Mutating an antibody Fv against SdhE

The target is the FAD assembly factor SdhE from Gammaproteobacteria: MSNTPANDGRLRWLLRRGMKELDVLMERYYASRFAQAPVEEKAAFLRLVTLAEDPDIWAWVMGHEAVPAEYEALIEQLRIHR

The starting Fv, with its heavy chain (HC) and light chain (LC) each numbered sequentially: VH: QVQLQQSGAELVKPGASVKLSCKASGYTFNTLFIHWVKQRPGQGLEWIGEILVHRGQTNYNQIFEGKATLTVDKSSTTAYLQLSSLTSEDSAVYYCARSDIYDDQMDYWGQGTSVTVSS VL: DIVMTQSPSSLTVTAGEKVTMTCKSSQSLFSKSWGINGLTWYQQIPGQPPKLLIYWASNRASGVPDRFTGSGSGTDFTLTISSVQAEDLAVYYCQNNLNSVLTFGVGTKLELK

Every structure and binding outcome here is a prediction from a modeled interface, not a measurement.

1. How should the LC serine 100 to leucine mutant rank against the starting design, our first reference? Level with it, by prediction, so the reference stays. Leucine keeps serine's contact with target Gly9 and also reaches target Trp13. Hydrogen bonds appear elsewhere, but HC His35 and Ser99 lose theirs to target Arg10, so gains and losses may cancel.

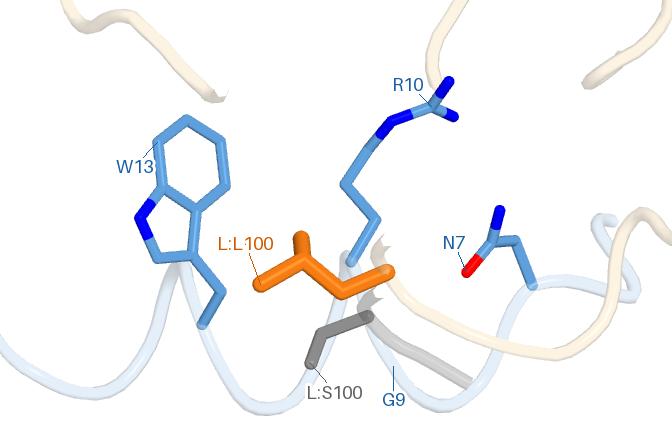
LC serine 100 to leucine beside target Gly9 and Trp13, with the old side chain gray, the new one orange and target residues blue. Throughout, dashed lines are the polar contacts of just the one model drawn; the discussion ignores those that don't recur across predictions.

2. Would you keep the HC isoleucine 101 to aspartate mutant or drop it? Drop it; predicted binding suffers badly. In CDR-H3, isoleucine rests against target Arg10, Leu46 and Thr50, whereas the mutant cannot be placed reliably. Burying a carboxylate in this partly nonpolar patch probably costs more than the nearby arginine can repay.

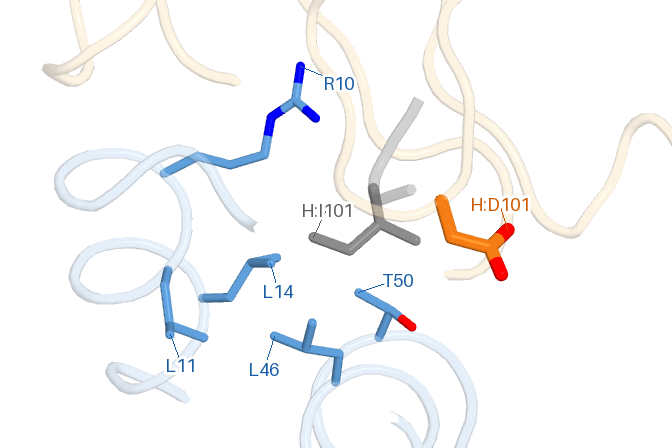
HC isoleucine 101 to aspartate, with target Arg10, Leu46 and Thr50.

3. Is the HC phenylalanine 33 to asparagine mutant a weaker or stronger partner for SdhE? Much weaker, the model suggests. This CDR-H1 ring lies against Arg10, Trp13 and Leu14 on a target helix. The mutant has no dependable bound structure, plausibly because a small polar amide cannot cover that broad surface.

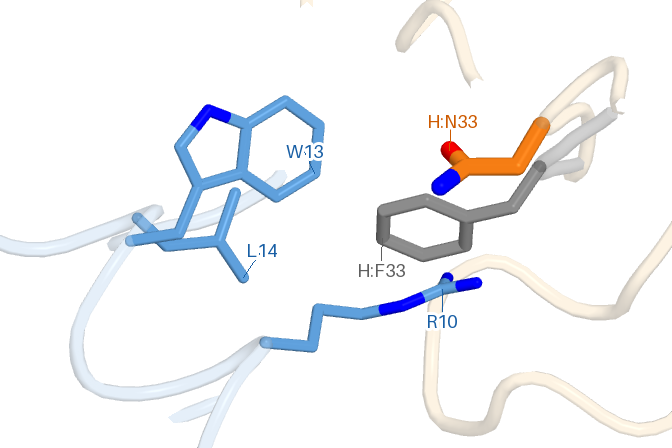
HC phenylalanine 33 to asparagine, with target Arg10, Trp13 and Leu14.

4. Where does a mutant pairing HC asparagine 30 to tyrosine with LC asparagine 97 to isoleucine rank? Below the reference, in the prediction. HC Asn30 sits against target Leu51, which tyrosine only grazes. LC Asn97 hydrogen-bonds to target Asn7, something an isoleucine side chain cannot do. Either loss could account for the decline.

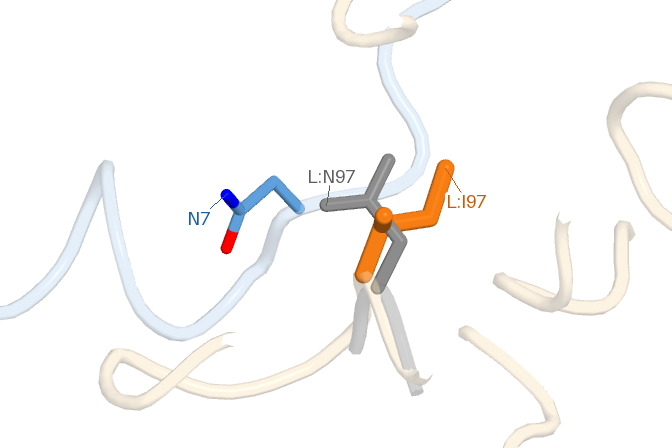
LC asparagine 97 to isoleucine, with target Asn7.

5. Would you keep or drop HC isoleucine 101 to aspartate combined with HC aspartate 104 to leucine? Drop it; computed binding falls sharply, and no clear binding mode emerges. HC Asp104 normally contacts target Ala6 and Asn7 and hydrogen-bonds to the latter's backbone, a bond leucine's side chain cannot make. Since HC Asp101 is very damaging alone, leucine's share is unknown.

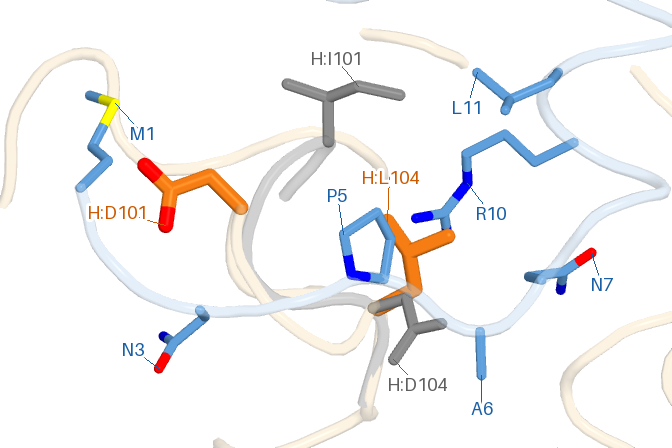
HC isoleucine 101 to aspartate and aspartate 104 to leucine, laid onto the earlier design's pose near target Ala6, Asn7 and Arg10.

6. Does HC phenylalanine 33 to tyrosine make a weaker or stronger partner? Weaker, as modeled. The ring still meets target Arg10 but leaves Trp13 and Leu14. HC His35 also loses its bond to target Arg10, and HC Glu50 and Gln57 no longer lie against target Trp13. The added hydroxyl seems to unsettle a closely fitted cluster.

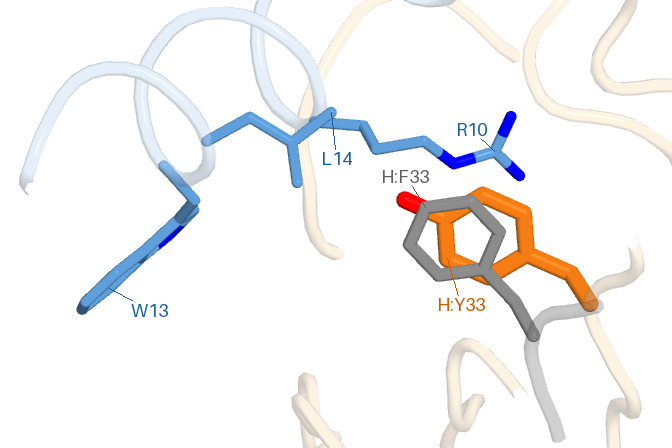
HC phenylalanine 33 to tyrosine, with target Arg10, Trp13 and Leu14.

7. How does the LC leucine 98 to histidine mutant compare with the reference? It is predicted to be level, and leucine stays. Histidine gives up the packing and backbone hydrogen bond with target Asp8 but retains the backbone bond to target Gly9. The leucine side chain apparently contributes little at this CDR-L3 position.

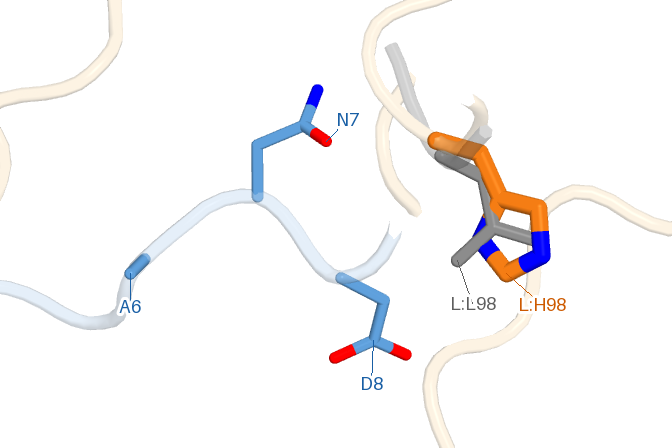
LC leucine 98 to histidine, with target Ala6, Asn7 and Asp8.

8. Would you keep the LC tryptophan 34 to phenylalanine mutant or drop it? Either way; predicted binding hardly shifts, and the reference retains tryptophan. The smaller CDR-L1 ring still contacts target Thr4, Pro5, Ala6 and Phe34, trading Lys42 and Leu46 for Leu11. Either aromatic ring seems able to span the target's N-terminal loop and the neighboring helical surface.

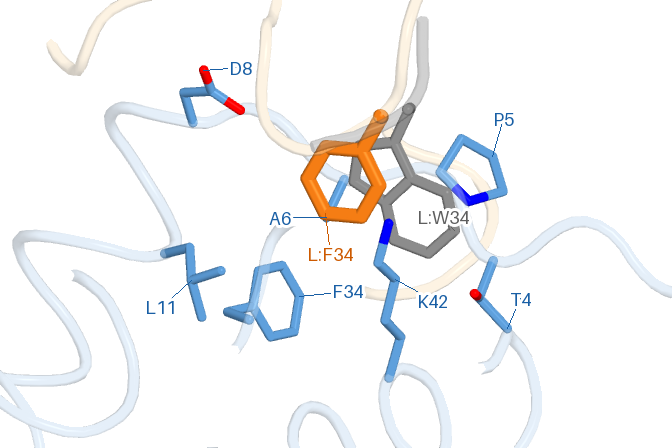
LC tryptophan 34 to phenylalanine, with target Pro5, Leu11 and Phe34.

9. Is the LC asparagine 99 to glutamine mutant a weaker or stronger partner? Apparently neither, by prediction, so it is not adopted. Asparagine only brushes target Asn7 and Gly9, while glutamine bonds to Asn7 through its own backbone. LC Ser33 also gains a hydrogen bond to target Tyr30. The contacts do not explain why these additions bring no benefit.

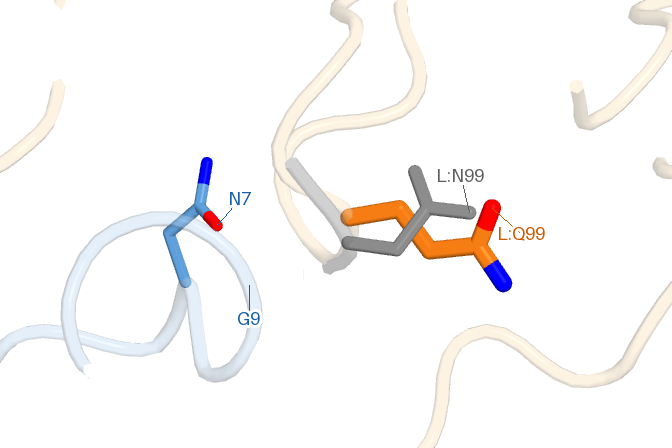
LC asparagine 99 to glutamine, with target Asn7 and Gly9.

10. How should the HC arginine 55 to tyrosine mutant be ranked? Far below the reference, in the model. This CDR-H2 arginine lies near target Arg17, so removing its positive charge might be expected to relieve repulsion. Yet the mutant finds no convincing position on the target, a result the original contacts leave unexplained.

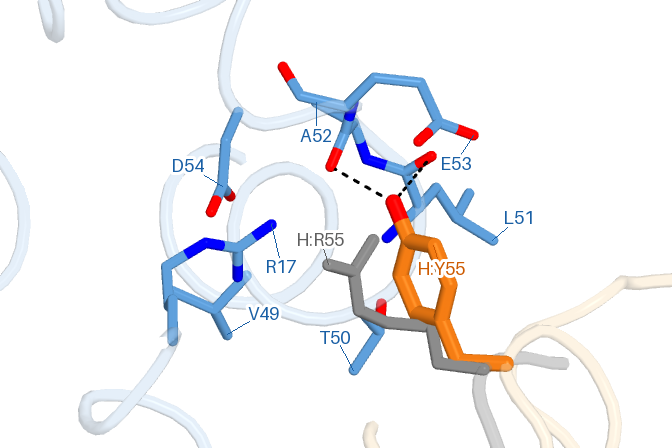
HC arginine 55 to tyrosine, with target Arg17, Glu53 and Asp54.

11. Should the HC isoleucine 101 to arginine mutant be kept or dropped? Dropped; modeled binding suffers greatly, and the complex becomes too uncertain to read. A long cation replaces a compact hydrophobic group beside target Arg10, Leu46 and Thr50. With aspartate also faring badly, the site appears to reject charge of either sign.

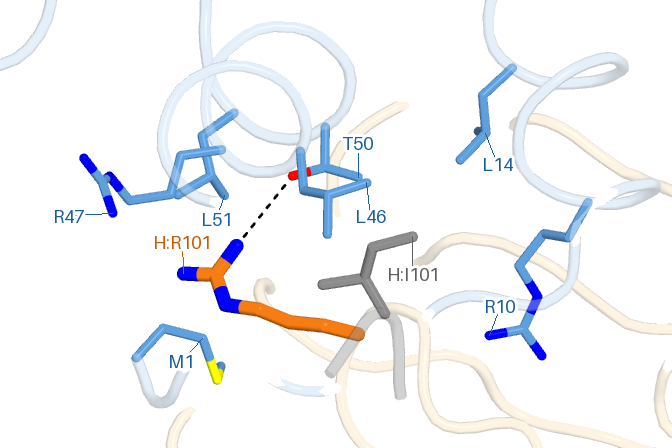
HC isoleucine 101 to arginine, with target Arg10, Leu46 and Thr50.

12. Do LC tryptophan 34 to leucine and LC asparagine 97 to leucine together make a weaker or stronger partner? Weaker, the prediction says. Of tryptophan's broad footprint, LC Leu34 retains only target Phe34. LC Leu97 loses the hydrogen bond to target Asn7, and neighboring LC Leu98 loses its backbone bond to target Asp8. Both mutations may loosen the hold on the target's N-terminal stretch, but their effects cannot be separated.

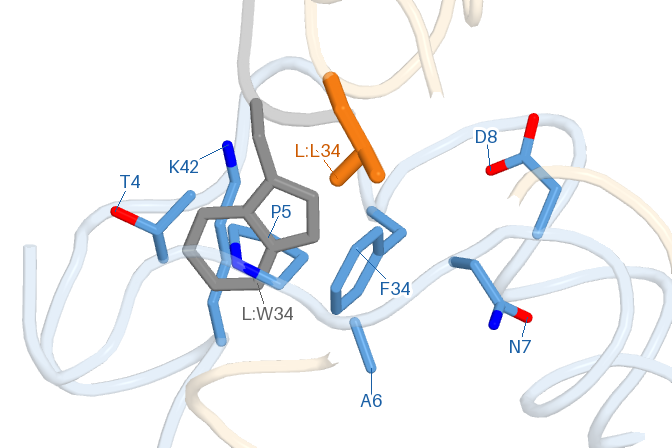
LC tryptophan 34 to leucine, with target Thr4, Pro5, Ala6 and Phe34.

13. Where does HC arginine 55 to phenylalanine with LC lysine 32 to serine rank? Below the reference, as computed. Phenylalanine removes the charge near target Arg17 and settles along target Thr50 through Glu53. Serine, like lysine, only skims target Asp8 and Ala35. Elsewhere, HC Ile101 gains contact with target Arg47, but LC Asn97 loses its bond to target Asn7. Given the tyrosine result, losing HC Arg55 is a plausible cause, though this pair does not isolate it.

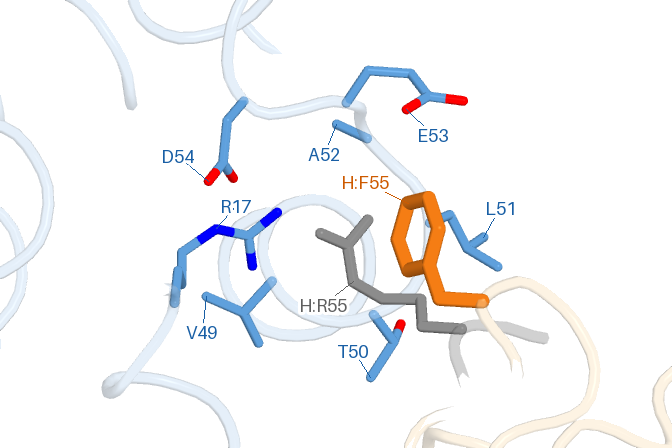
HC arginine 55 to phenylalanine, with target Arg17 and Thr50 through Glu53.

14. Would you keep the HC phenylalanine 33 to valine mutant or drop it? Drop it; predicted binding is far poorer, with no trustworthy arrangement of the complex. Valine is nonpolar but probably too short to span target Arg10, Trp13 and Leu14. Taken with asparagine and tyrosine, it suggests a need for a ring without a polar tip.

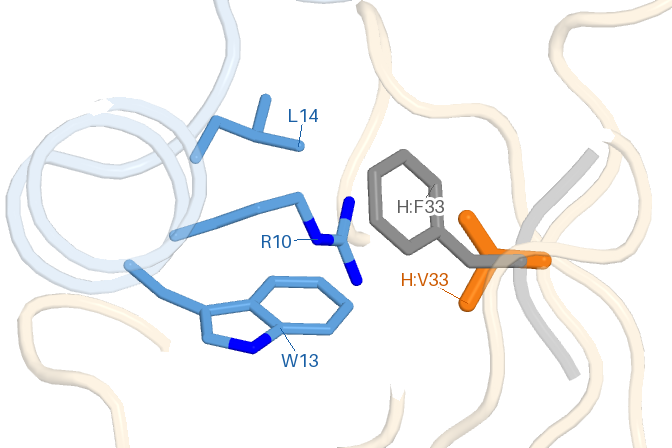
HC phenylalanine 33 to valine, with target Arg10, Trp13 and Leu14.

15. Is a mutant with HC glutamate 50 to tyrosine and HC serine 99 to glutamate a weaker or stronger partner? Weaker, it appears from the model. The salt bridge to target Arg10 moves from HC position 50 to 99, replacing serine's hydrogen bond, while tyrosine leans on target Arg10 and Trp13. HC His35 loses its bond to that arginine, and HC Ile101 and Tyr102 leave target Leu46. Despite new contacts with target Leu51 and Glu53, the original arrangement around the arginine seems to fit better.

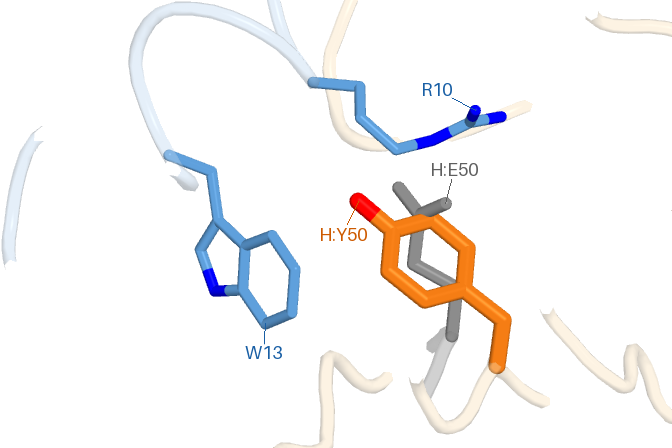
HC glutamate 50 to tyrosine, with target Arg10 and Trp13.

16. How should HC threonine 58 to glutamate with HC isoleucine 101 to asparagine be ranked? Below the reference, by prediction. HC position 58 scarcely reaches target Trp13 before or after. Asparagine keeps target Thr50 but loses Arg10 and Leu46, and although new hydrogen bonds form elsewhere, those from HC Asp104 and LC Asn97 to target Asn7 disappear. This fits a nonpolar preference at HC position 101, though the glutamate may contribute.

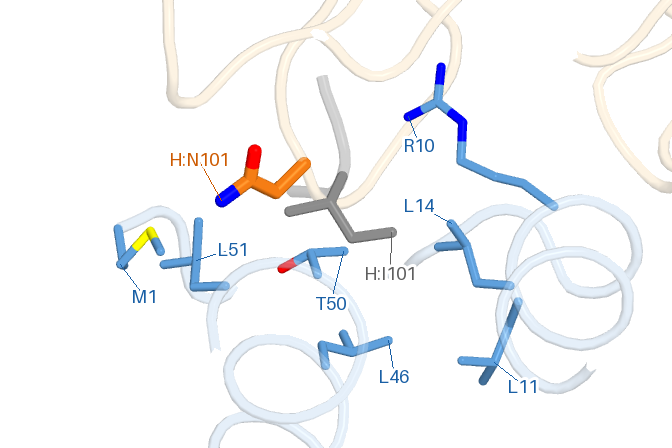
HC isoleucine 101 to asparagine, with target Arg10, Leu46 and Thr50.

17. Would you keep or drop HC glutamine 57 to lysine with LC leucine 98 to lysine? Keep it; predicted binding improves, and both mutations enter the reference. HC Lys57 stays against target Trp13, adds Leu14, and hydrogen-bonds to the backbone of target Arg16 instead of Trp13. LC Lys98 preserves leucine's packing and backbone bonds while adding a salt bridge to target Asp8. Lysine's long stem and charged tip plausibly suit both sites, but neither mutation can be credited alone.

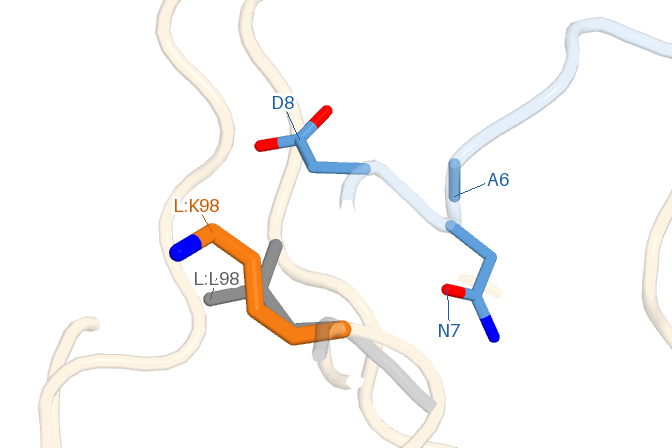
LC leucine 98 to lysine, with target Ala6, Asn7 and Asp8.

18. Is the LC serine 33 to asparagine mutant a weaker or stronger partner than this new reference? Stronger, the model suggests, so it becomes the reference. Asparagine retains serine's contact with target Phe34 and the bond from its own backbone to target Lys42. It adds hydrogen bonds to target Asp8 and Tyr30 and rests against that tyrosine. The longer amide, both a donor and an acceptor, probably links these groups better than serine can.

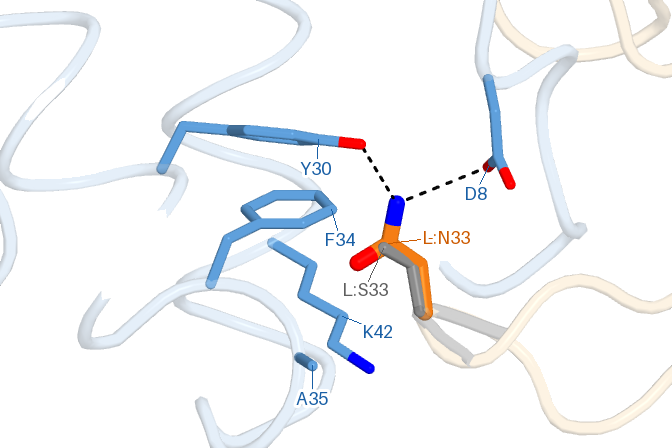
LC serine 33 to asparagine, with target Asp8, Tyr30, Phe34 and Lys42.

The best design overall carries HC glutamine 57 to lysine, LC leucine 98 to lysine and LC serine 33 to asparagine. It is predicted to bind far better than the start, with moderate confidence in the modeled interface.

Its sequence is: VH: QVQLQQSGAELVKPGASVKLSCKASGYTFNTLFIHWVKQRPGQGLEWIGEILVHRGKTNYNQIFEGKATLTVDKSSTTAYLQLSSLTSEDSAVYYCARSDIYDDQMDYWGQGTSVTVSS VL: DIVMTQSPSSLTVTAGEKVTMTCKSSQSLFSKNWGINGLTWYQQIPGQPPKLLIYWASNRASGVPDRFTGSGSGTDFTLTISSVQAEDLAVYYCQNNKNSVLTFGVGTKLELK

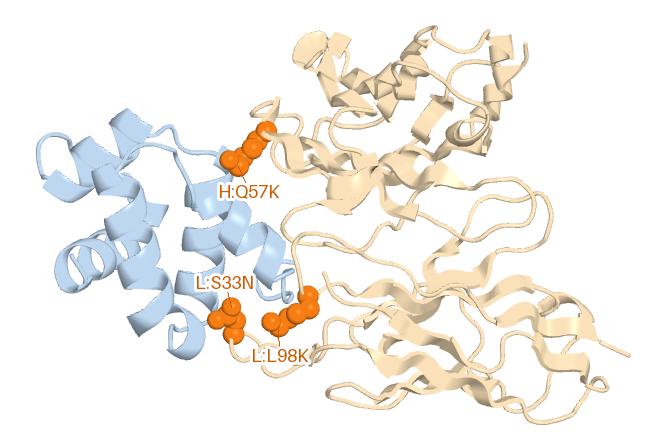
The whole final complex, with the target pale blue, the binder pale orange and side chains that differ from the start as orange spheres.

What does SdhE want from a binder? Around target Arg10, Trp13 and Leu14, the predictions favor phenylalanine at HC position 33, with HC Glu50, His35 and Ser99 supplying a salt bridge and hydrogen bonds to the arginine. They also favor nonpolar HC Ile101 against target Leu46 and an aromatic ring at LC position 34 against target Pro5, Ala6 and Phe34.

Near target Asn7 and Asp8, they favor polar partners: HC Asp104 and LC Asn97 retained, and asparagine at LC position 33 reaching both target Asp8 and Tyr30. Lysines at LC position 98, by target Asp8, and HC position 57, by target Trp13 and Arg16, are favored as a pair.

The predictions argue against charge, and probably polarity, at HC position 101, and against smaller or hydroxyl-bearing residues at HC position 33. Aromatic replacements for HC Arg55 fare poorly despite its like-charged neighbor. On the less certain evidence of double mutants, the predictions also disfavor nonpolar residues at LC position 97 and relocating the acid that pairs with target Arg10.